Nanobody design against alpha-galactosidase

Target, alpha-galactosidase from Mesangiospermae (possibly a single domain): MTKETVEILTNKEVIAVNQDPLGVQAKKVRMEGDLEIWAGPLSGYRTAVVLLNRAKMGEPTTIIANWDDLAIPPNMLMEARDLWKHETLKEPIQDKLNVNVGPHSCRMFILTPILPVA

Starting nanobody, with both chains numbered sequentially: QVQLVESGGGVVQPGRSLRLSCAASGSTLSILEVGWYRQAPGKQRELVASIMIFVNATNYADSVKGRFTISRDNSKNTMYLQMNSLKPEDTAVYYCYALSLSPGDPYDFALSDYWGQGTQVTVSS

Predicted complex (target, then binder):
């Protein structure tokens, strides 16, 4: 059993999304050919996002999820957590999540609002 | 690896109901999406209904909205398709489908497709 297979089966961040108490159903927010964006709200005003490339072969393709697609208010600064890498992007993102996704692959993110400090 | 076993197909009269079941076994914790596809003779396989498990979202083909309901029971690793108000146009082989996460490069979750053997649904008088 490879290290990566064990990592997938025990990925606590993915499991926590499945177990989130908010309970609001998400939806496929956009589809363009083999490219899909799925998103839904989580507790704490966070948003779960799946960027999915269903193509069987070919080059990685950029998928752009605009805040409008994700039902995130315009100009909202978001922290982006990459669930495969277990990493938070160093800079906040605004207006869009722009990700390159290989064929027959997906990326998963948790977007968390960055609230102003008084 | 994921294995999918379908049941519940058969022959029914128009306007009646059927419930299809799909039991999943193997590496089921890695399943990202489950669903049902169908293929009528001479036609391409088409999506009927799916659940994107990660965000708990459902999707339905326009032709079945309001008549079919997909659901799952996590405790049994089983999903269901409740098919109400069946029409002759619903006649097809119905396939259970799962999209699973698999080891990939360090940037993406790689995906693997799994299919059941298919179960025949025939709607005729």

All structures and effects on binding were predicted by computation, and none was measured in an experiment.

Bearing p.Glu33Lys in CDR1, the binder was predicted to bind more strongly. Glu33 had formed a salt bridge with target Arg54. Lysine paired with target Glu36 instead and lay against target Trp38, while binder Tyr97 gained a hydrogen bond to Arg54. These gains apparently outweighed placing a positive charge near that arginine. This candidate became the reference.

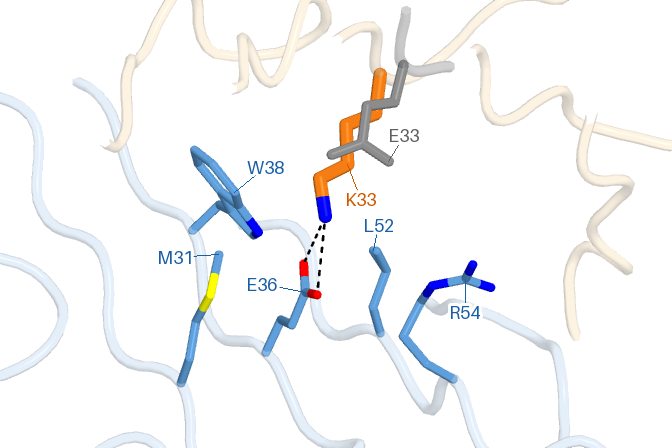
Close-up of p.Glu33Lys with target Glu36, Trp38 and Arg54, the old side chain in gray, the new in orange and target residues in blue. These views use one predicted model apiece and draw its polar contacts as dashes; the text goes by what most predictions agree on, which may be fewer bonds.

With p.Phe54Val in CDR2 and p.Leu99Ala and p.Asp108Glu in CDR3, the modelled binder held the target about as firmly. Val54 no longer reached target Val14, Val17 or Leu83, and Ala99 lost target Leu52. Glu108 traded a salt bridge with target Arg107 for a hydrogen bond to target Ser105. The contacts did not explain why these losses cost so little. The reference stayed.

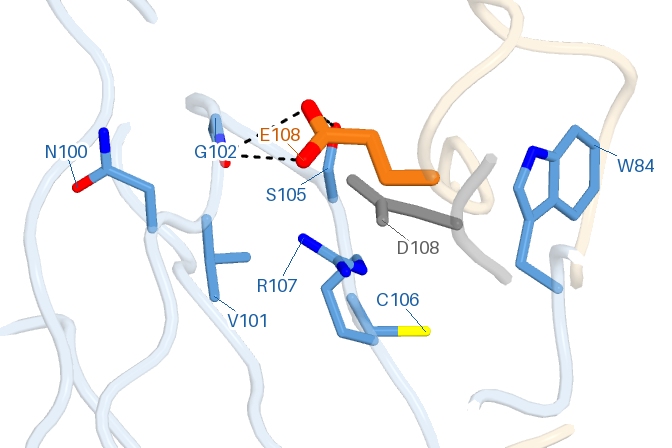
Close-up of p.Asp108Glu with target Gly102, Ser105 and Arg107.

For p.Met52Ile and p.Asn56Leu in CDR2 with p.Leu111Val in CDR3, predicted binding moved sharply downward. Ile52 kept target Trp38 but lost target Val50 and Leu52, perhaps lacking methionine's flexible reach. Val111 picked up Leu52 but gave up target Ser105 and some hydrogen bonding to target His104. Position 56 remained peripheral. No single substitution could be blamed.

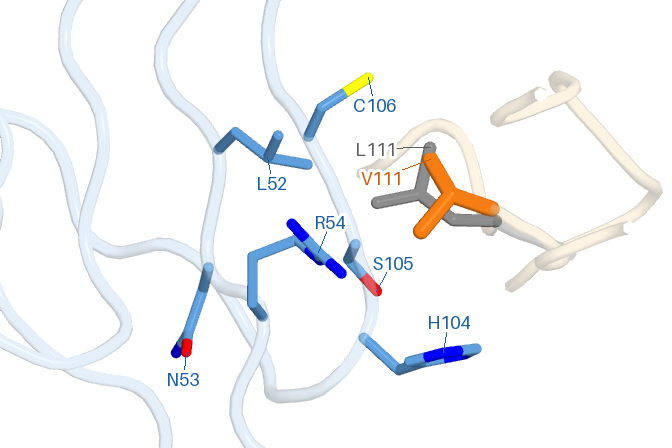
Close-up of p.Leu111Val with target Leu52, His104, Ser105 and Cys106.

The combination of p.Leu32Val in CDR1, p.Phe54His and p.Ala110Glu in CDR3 was likely a major setback. The complex could not be modelled reliably, so the new contacts were unknown. Leu32 and Phe54 had both touched target Met108, and Ala110 had only grazed the target. A polar histidine may have suited the hydrophobic surroundings of Phe54 poorly.

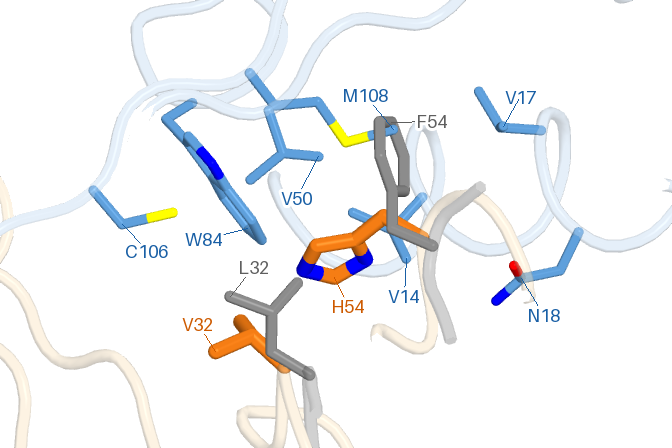
Close-up of p.Phe54His and p.Leu32Val with target Val14, Val17, Val50 and Met108.

Together, p.Val55Asp in CDR2 and p.Tyr107Phe and p.Ser112Ala in CDR3 were predicted to reduce affinity greatly. Again no dependable binding geometry emerged. Val55 had rested on target Trp38, Ala39 and Ala48, where burying a carboxylate would plausibly be costly. The other substitutions, which removed hydroxyls near target Lys85 and His104, may also have contributed.

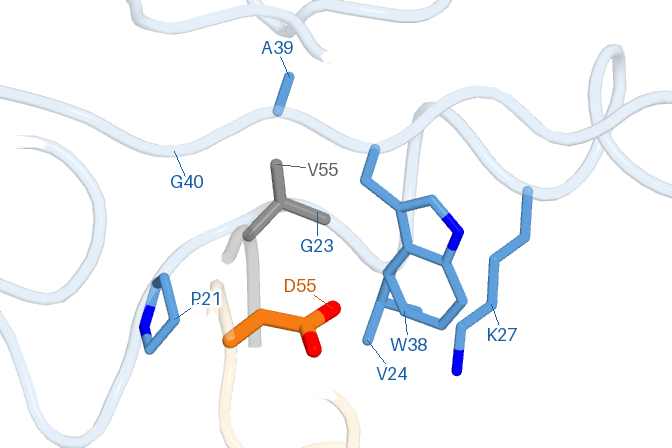
Close-up of p.Val55Asp with target Trp38, Ala39 and Gly40.

Bearing p.Val55Pro alone, the binder was predicted to bind far less strongly. Proline kept target Trp38 and Ala39 and exchanged target Ala48 for Val50. Nearby, binder Met52, Ala57 and Asn59 lost target Val50, Lys27 and Met31, respectively. The ring's constraint on the backbone probably unsettled CDR2, so being nonpolar was not enough here.

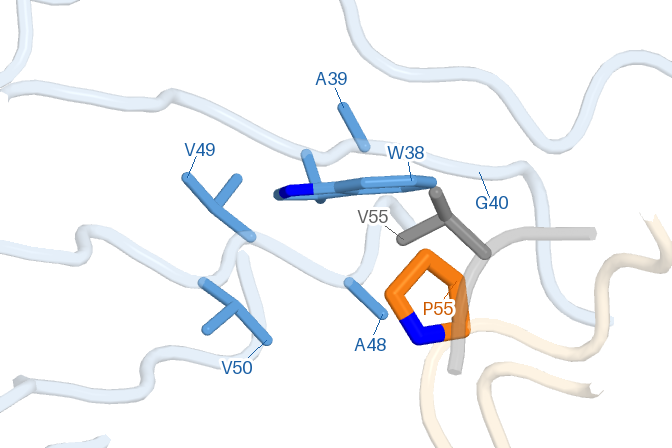
Close-up of p.Val55Pro with target Trp38, Ala39, Ala48 and Val50.

With p.Lys33Glu and the CDR3 substitutions p.Pro106Asn and p.Asp108Gly, the modelled binder held the target about as firmly. Glu33 returned to target Arg54, Asn106 lost a backbone hydrogen bond to target Trp84, and Gly108 gave up the salt bridge to target Arg107. Binder Thr58 gained a hydrogen bond to target Gln25. Opposing effects may have cancelled, and the reference was unchanged.

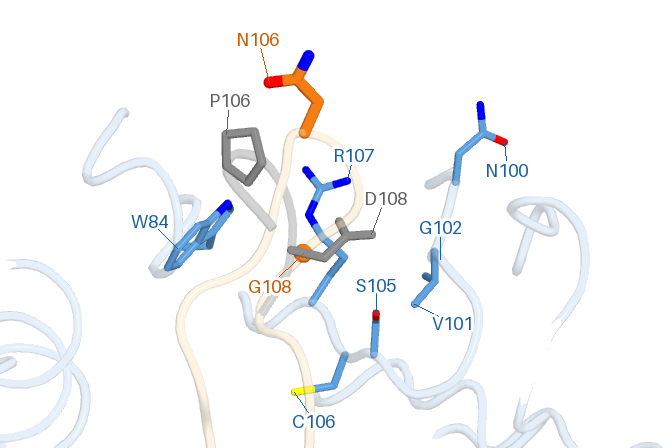
Close-up of p.Asp108Gly and p.Pro106Asn with target Trp84, Gly102 and Arg107.

For p.Leu32Lys, the direction of predicted binding was steeply downward. Leucine had touched target Met108, whereas the lysine variant could not be placed on the target with confidence. A charge beside this hydrophobic surface was a plausible cause.

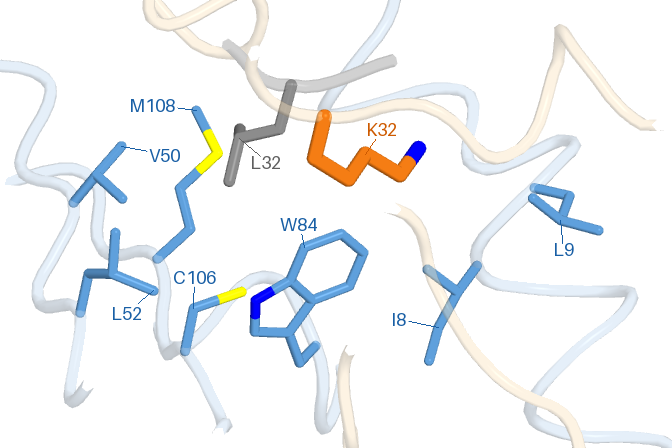
Close-up of p.Leu32Lys with target Val50, Leu52 and Met108.

The combination of p.Val55Ile with p.Leu101Ile and p.Asp108Gly in CDR3 was likely an improvement. Ile55 stayed on target Trp38 and Ala39, and Ile101 met target Leu9 where leucine had made only glancing contacts. Gly108 shed the aspartate's bonds to target Gly102 and Arg107, while binder Tyr107 reached target Pro60 and made a backbone hydrogen bond with Gly102. Glycine may have made room for this, though its effect was not isolated. All three were carried into the new reference.

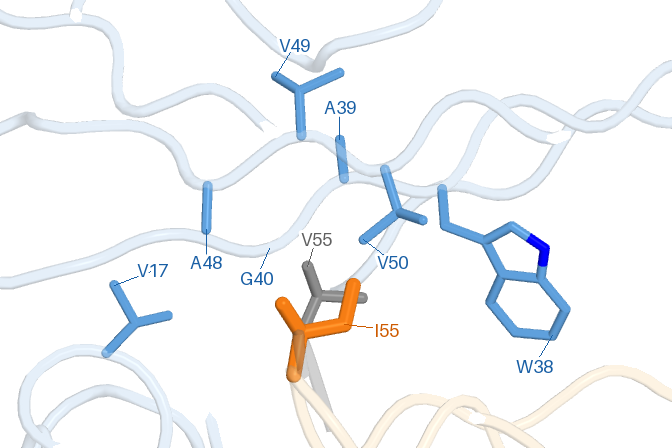
Close-up of p.Val55Ile with target Trp38, Ala39 and Ala48.

Together, p.Leu29Ser in CDR1 and p.Asp105Gly and p.Pro106Tyr in CDR3 were predicted to enhance affinity. Ser29 dropped faint contacts with target Met1 and Leu9, and Gly105 lost a hydrogen bond to target Ser105. However, Tyr106 settled against target Pro60, and the backbone of binder Gly108 bonded to target Trp84. Aromatic rings pair well with proline, and a more flexible loop may have helped. This candidate became the reference.

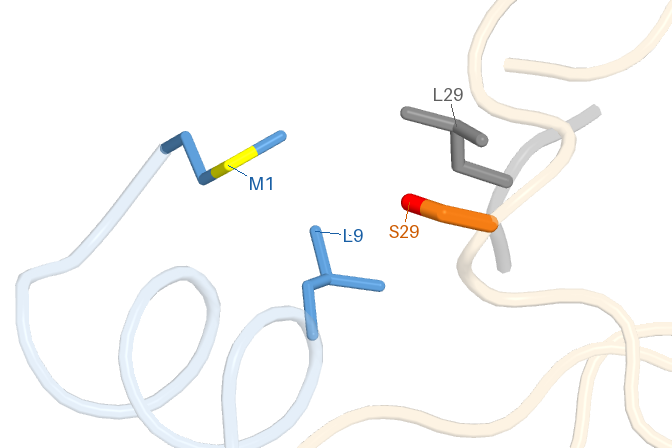
Close-up of p.Leu29Ser with target Met1 and Leu9.

Bearing p.Gly108Glu, the binder was predicted to bind much less strongly. Glutamate hydrogen-bonded to target Gly102 and Ser105, but the backbone bond to target Trp84 disappeared, and binder Tyr107 lost target Pro60, Asn100 and Gly102. Glutamate had been tolerated in an earlier combination, so the cost probably came from competing with the repositioned Tyr107.

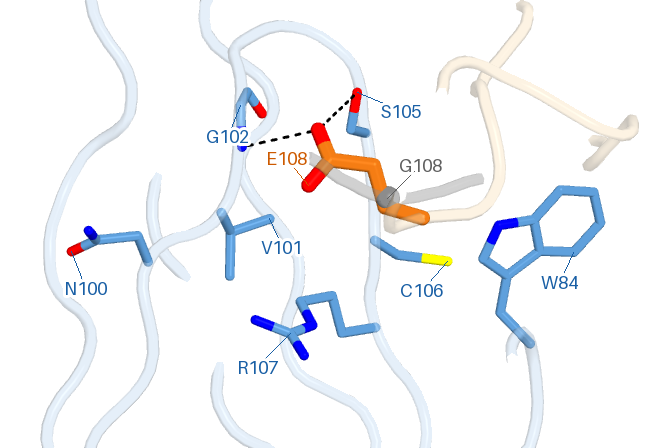
Close-up of p.Gly108Glu with target Trp84, Gly102, Ser105 and Arg107.

With p.Ala57Tyr in CDR2, the modelled binder held the target less firmly. Tyrosine kept target Trp38 and exchanged target Lys27 for Ala26 and Val29. Elsewhere, binder Lys33 lost its salt bridge to target Glu36, and framework Leu47 left target Met31. The bulky ring may have nudged this side of the binder away.

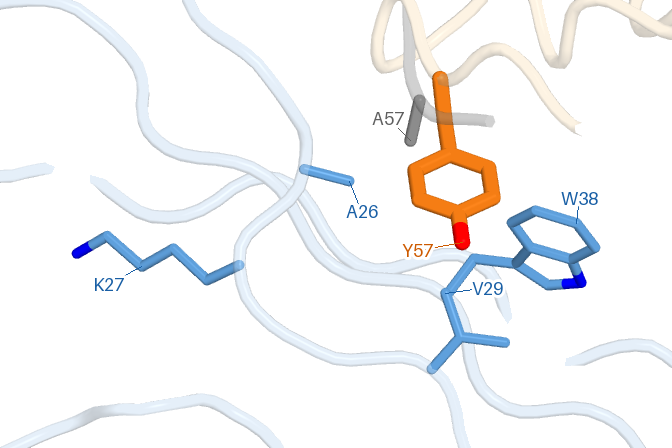
Close-up of p.Ala57Tyr with target Ala26, Lys27, Val29 and Trp38.

For p.Phe54Met with p.Leu99Asn and p.Ser102Thr in CDR3, predicted binding moved downward. Met54 no longer reached target Val14 or Leu83, and Asn99 traded nonpolar contact with target Leu52 for a hydrogen bond to target Arg54. Position 102 had no lasting contact either way. Lost hydrophobic coverage was a possible cause, although similar losses had been tolerated in an earlier background.

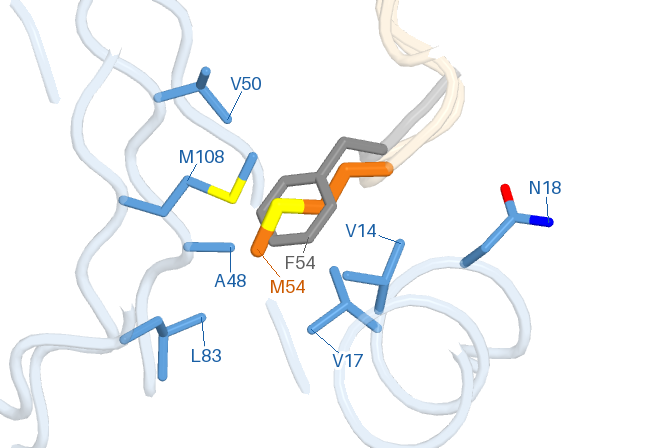
Close-up of p.Phe54Met with target Val14, Val17, Val50, Leu83 and Met108.

The combination of p.Ser29Gln, p.Gly105Leu and p.Gly108Leu was likely a large setback. Gln29 only brushed target Leu9, Leu105 found no stable partner, and Leu108 lacked the backbone bond to target Trp84. Binder Tyr107 lost target Asn100 and Gly102, and binder Phe109 lost target Leu83, suggesting that the added bulk displaced CDR3.

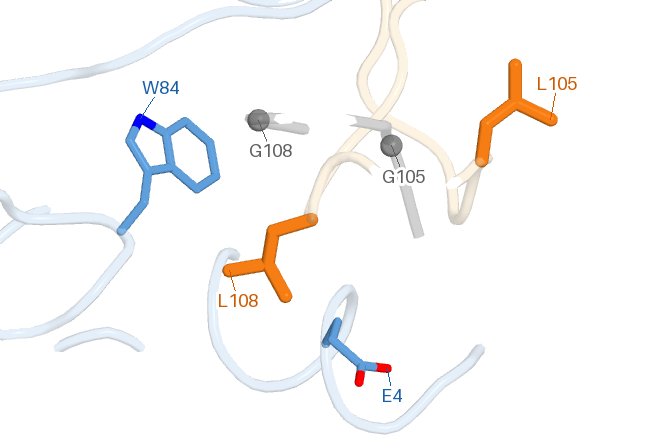
Close-up of p.Gly108Leu and p.Gly105Leu with target Glu4 and Trp84, the old binder overlaid on the new pose.

On its own, p.Leu99Phe was predicted to reduce affinity greatly. Phenylalanine kept target Leu52 and added target Arg54, yet binder Gly108 lost its bond to target Trp84. The ring may have crowded the loop, but the contacts did not fully explain so large a drop.

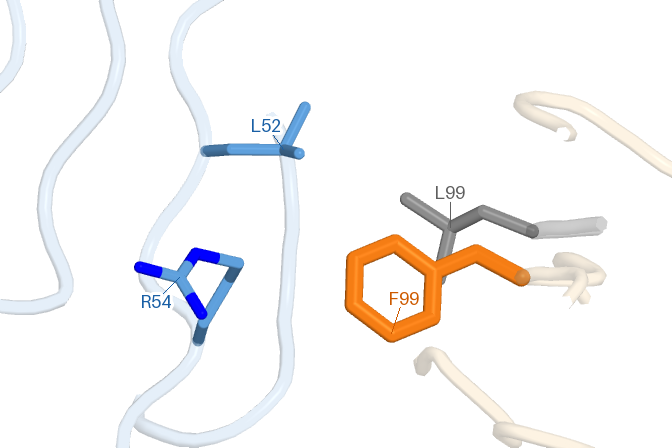
Close-up of p.Leu99Phe with target Leu52 and Arg54.

Bearing p.Thr58Met in CDR2, p.Leu99Tyr and p.Gly108Asn, the binder was predicted to bind far less strongly. Position 58 stayed marginal. Tyr99 moved from target Leu52 to Arg54, which lost its hydrogen bond with binder Tyr97. Asn108 bonded to target Gly102 instead of Trp84, and binder Tyr107 lost Gly102 and target Pro60. This echoed the single substitutions at 99 and 108, so both may have contributed.

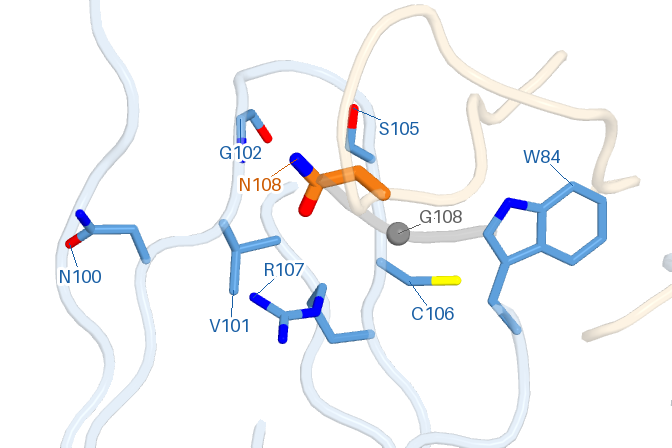
Close-up of p.Gly108Asn with target Trp84, Gly102, Ser105 and Arg107.

With p.Tyr107Ile, the modelled binder held the target about as firmly. Isoleucine preserved the contacts with target Pro60, Asn100 and Val101 and the backbone bond with target Gly102, and also touched target Trp84. Backbone placement and nonpolar bulk seemed to matter more than the aromatic ring. The reference kept tyrosine.

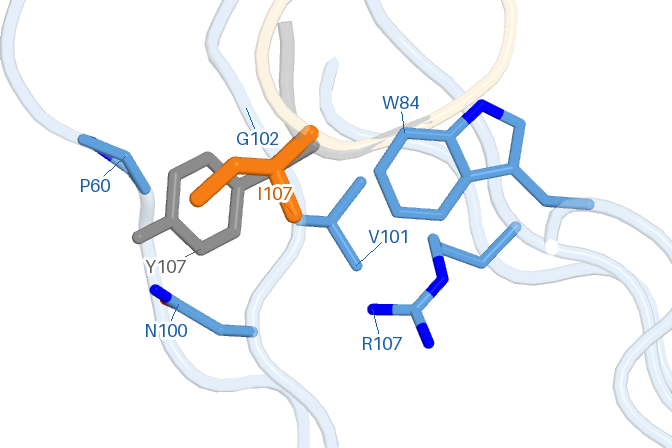
Close-up of p.Tyr107Ile with target Pro60, Trp84, Asn100, Val101 and Gly102.

For p.Lys33Glu, p.Phe54Val and p.Ile55Val, the direction of predicted binding was downward. Glu33 left target Glu36 and Trp38 for Arg54, Val54 retained only target Val14 and Met108, and Val55 slid from the target's Trp38 strand to Ala26. Binder Leu47 and Asn59 also lost target Met31, suggesting a general loosening around CDR2.

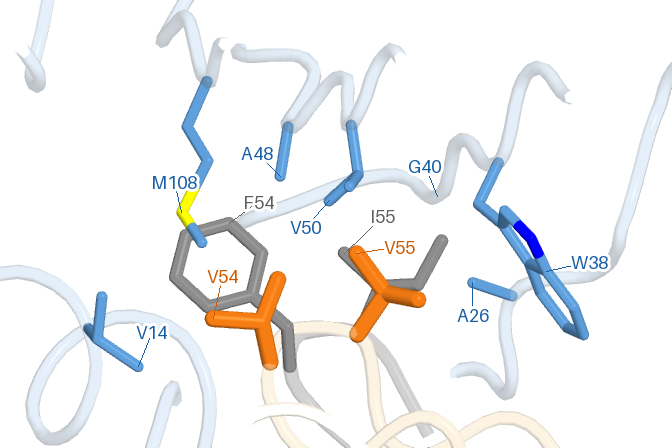
Close-up of p.Phe54Val and p.Ile55Val with target Val14, Ala26, Trp38 and Met108.

The best design was therefore the last reference, carrying p.Leu29Ser, p.Glu33Lys, p.Val55Ile, p.Leu101Ile, p.Asp105Gly, p.Pro106Tyr and p.Asp108Gly. It was predicted to bind far more strongly than the starting nanobody, with a confidently modelled interface.

Final sequence: QVQLVESGGGVVQPGRSLRLSCAASGSTSSILKVGWYRQAPGKQRELVASIMIFINATNYADSVKGRFTISRDNSKNTMYLQMNSLKPEDTAVYYCYALSISPGGYYGFALSDYWGQGTQVTVSS

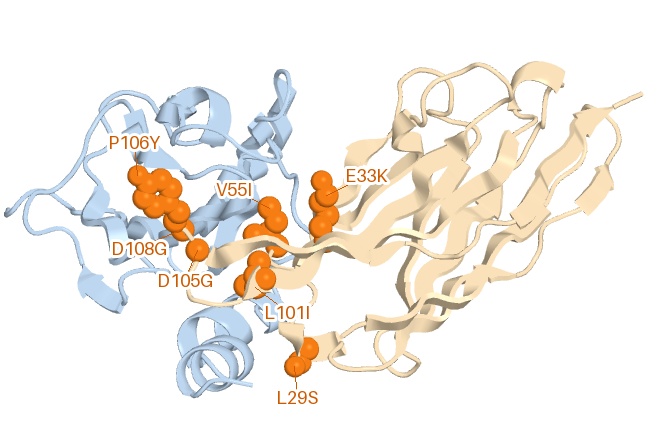
The final complex, with the target in pale blue, the binder in pale orange and side chains that differ from the start as orange spheres.

Overall, the predictions favored hydrophobic CDR2 side chains over the target's Trp38, Ala48, Val50 and Met108, supplied by Met52, Phe54 and Ile55, with a small residue at binder position 57. Lysine at binder position 33, paired with target Glu36, was the only gain traced to a single substitution.

In CDR3, they favored leucine at 99 against target Leu52, tyrosine at 106 and tyrosine or isoleucine at 107 against target Pro60, and glycine at 108 once Tyr107 had bonded to target Gly102. Binder Phe109 and Leu111 made backbone bonds with target Cys106 and His104, and binder Asp113 paired with target Arg54 and Lys56, though Phe109 and Asp113 were never varied.

The predictions argued against lysine at binder position 32, proline and possibly a charge at 55, aromatic rings at 57 or 99, and a side chain at 108 in the final loop. New local contacts often accompanied weaker predicted binding when existing bonds elsewhere were lost.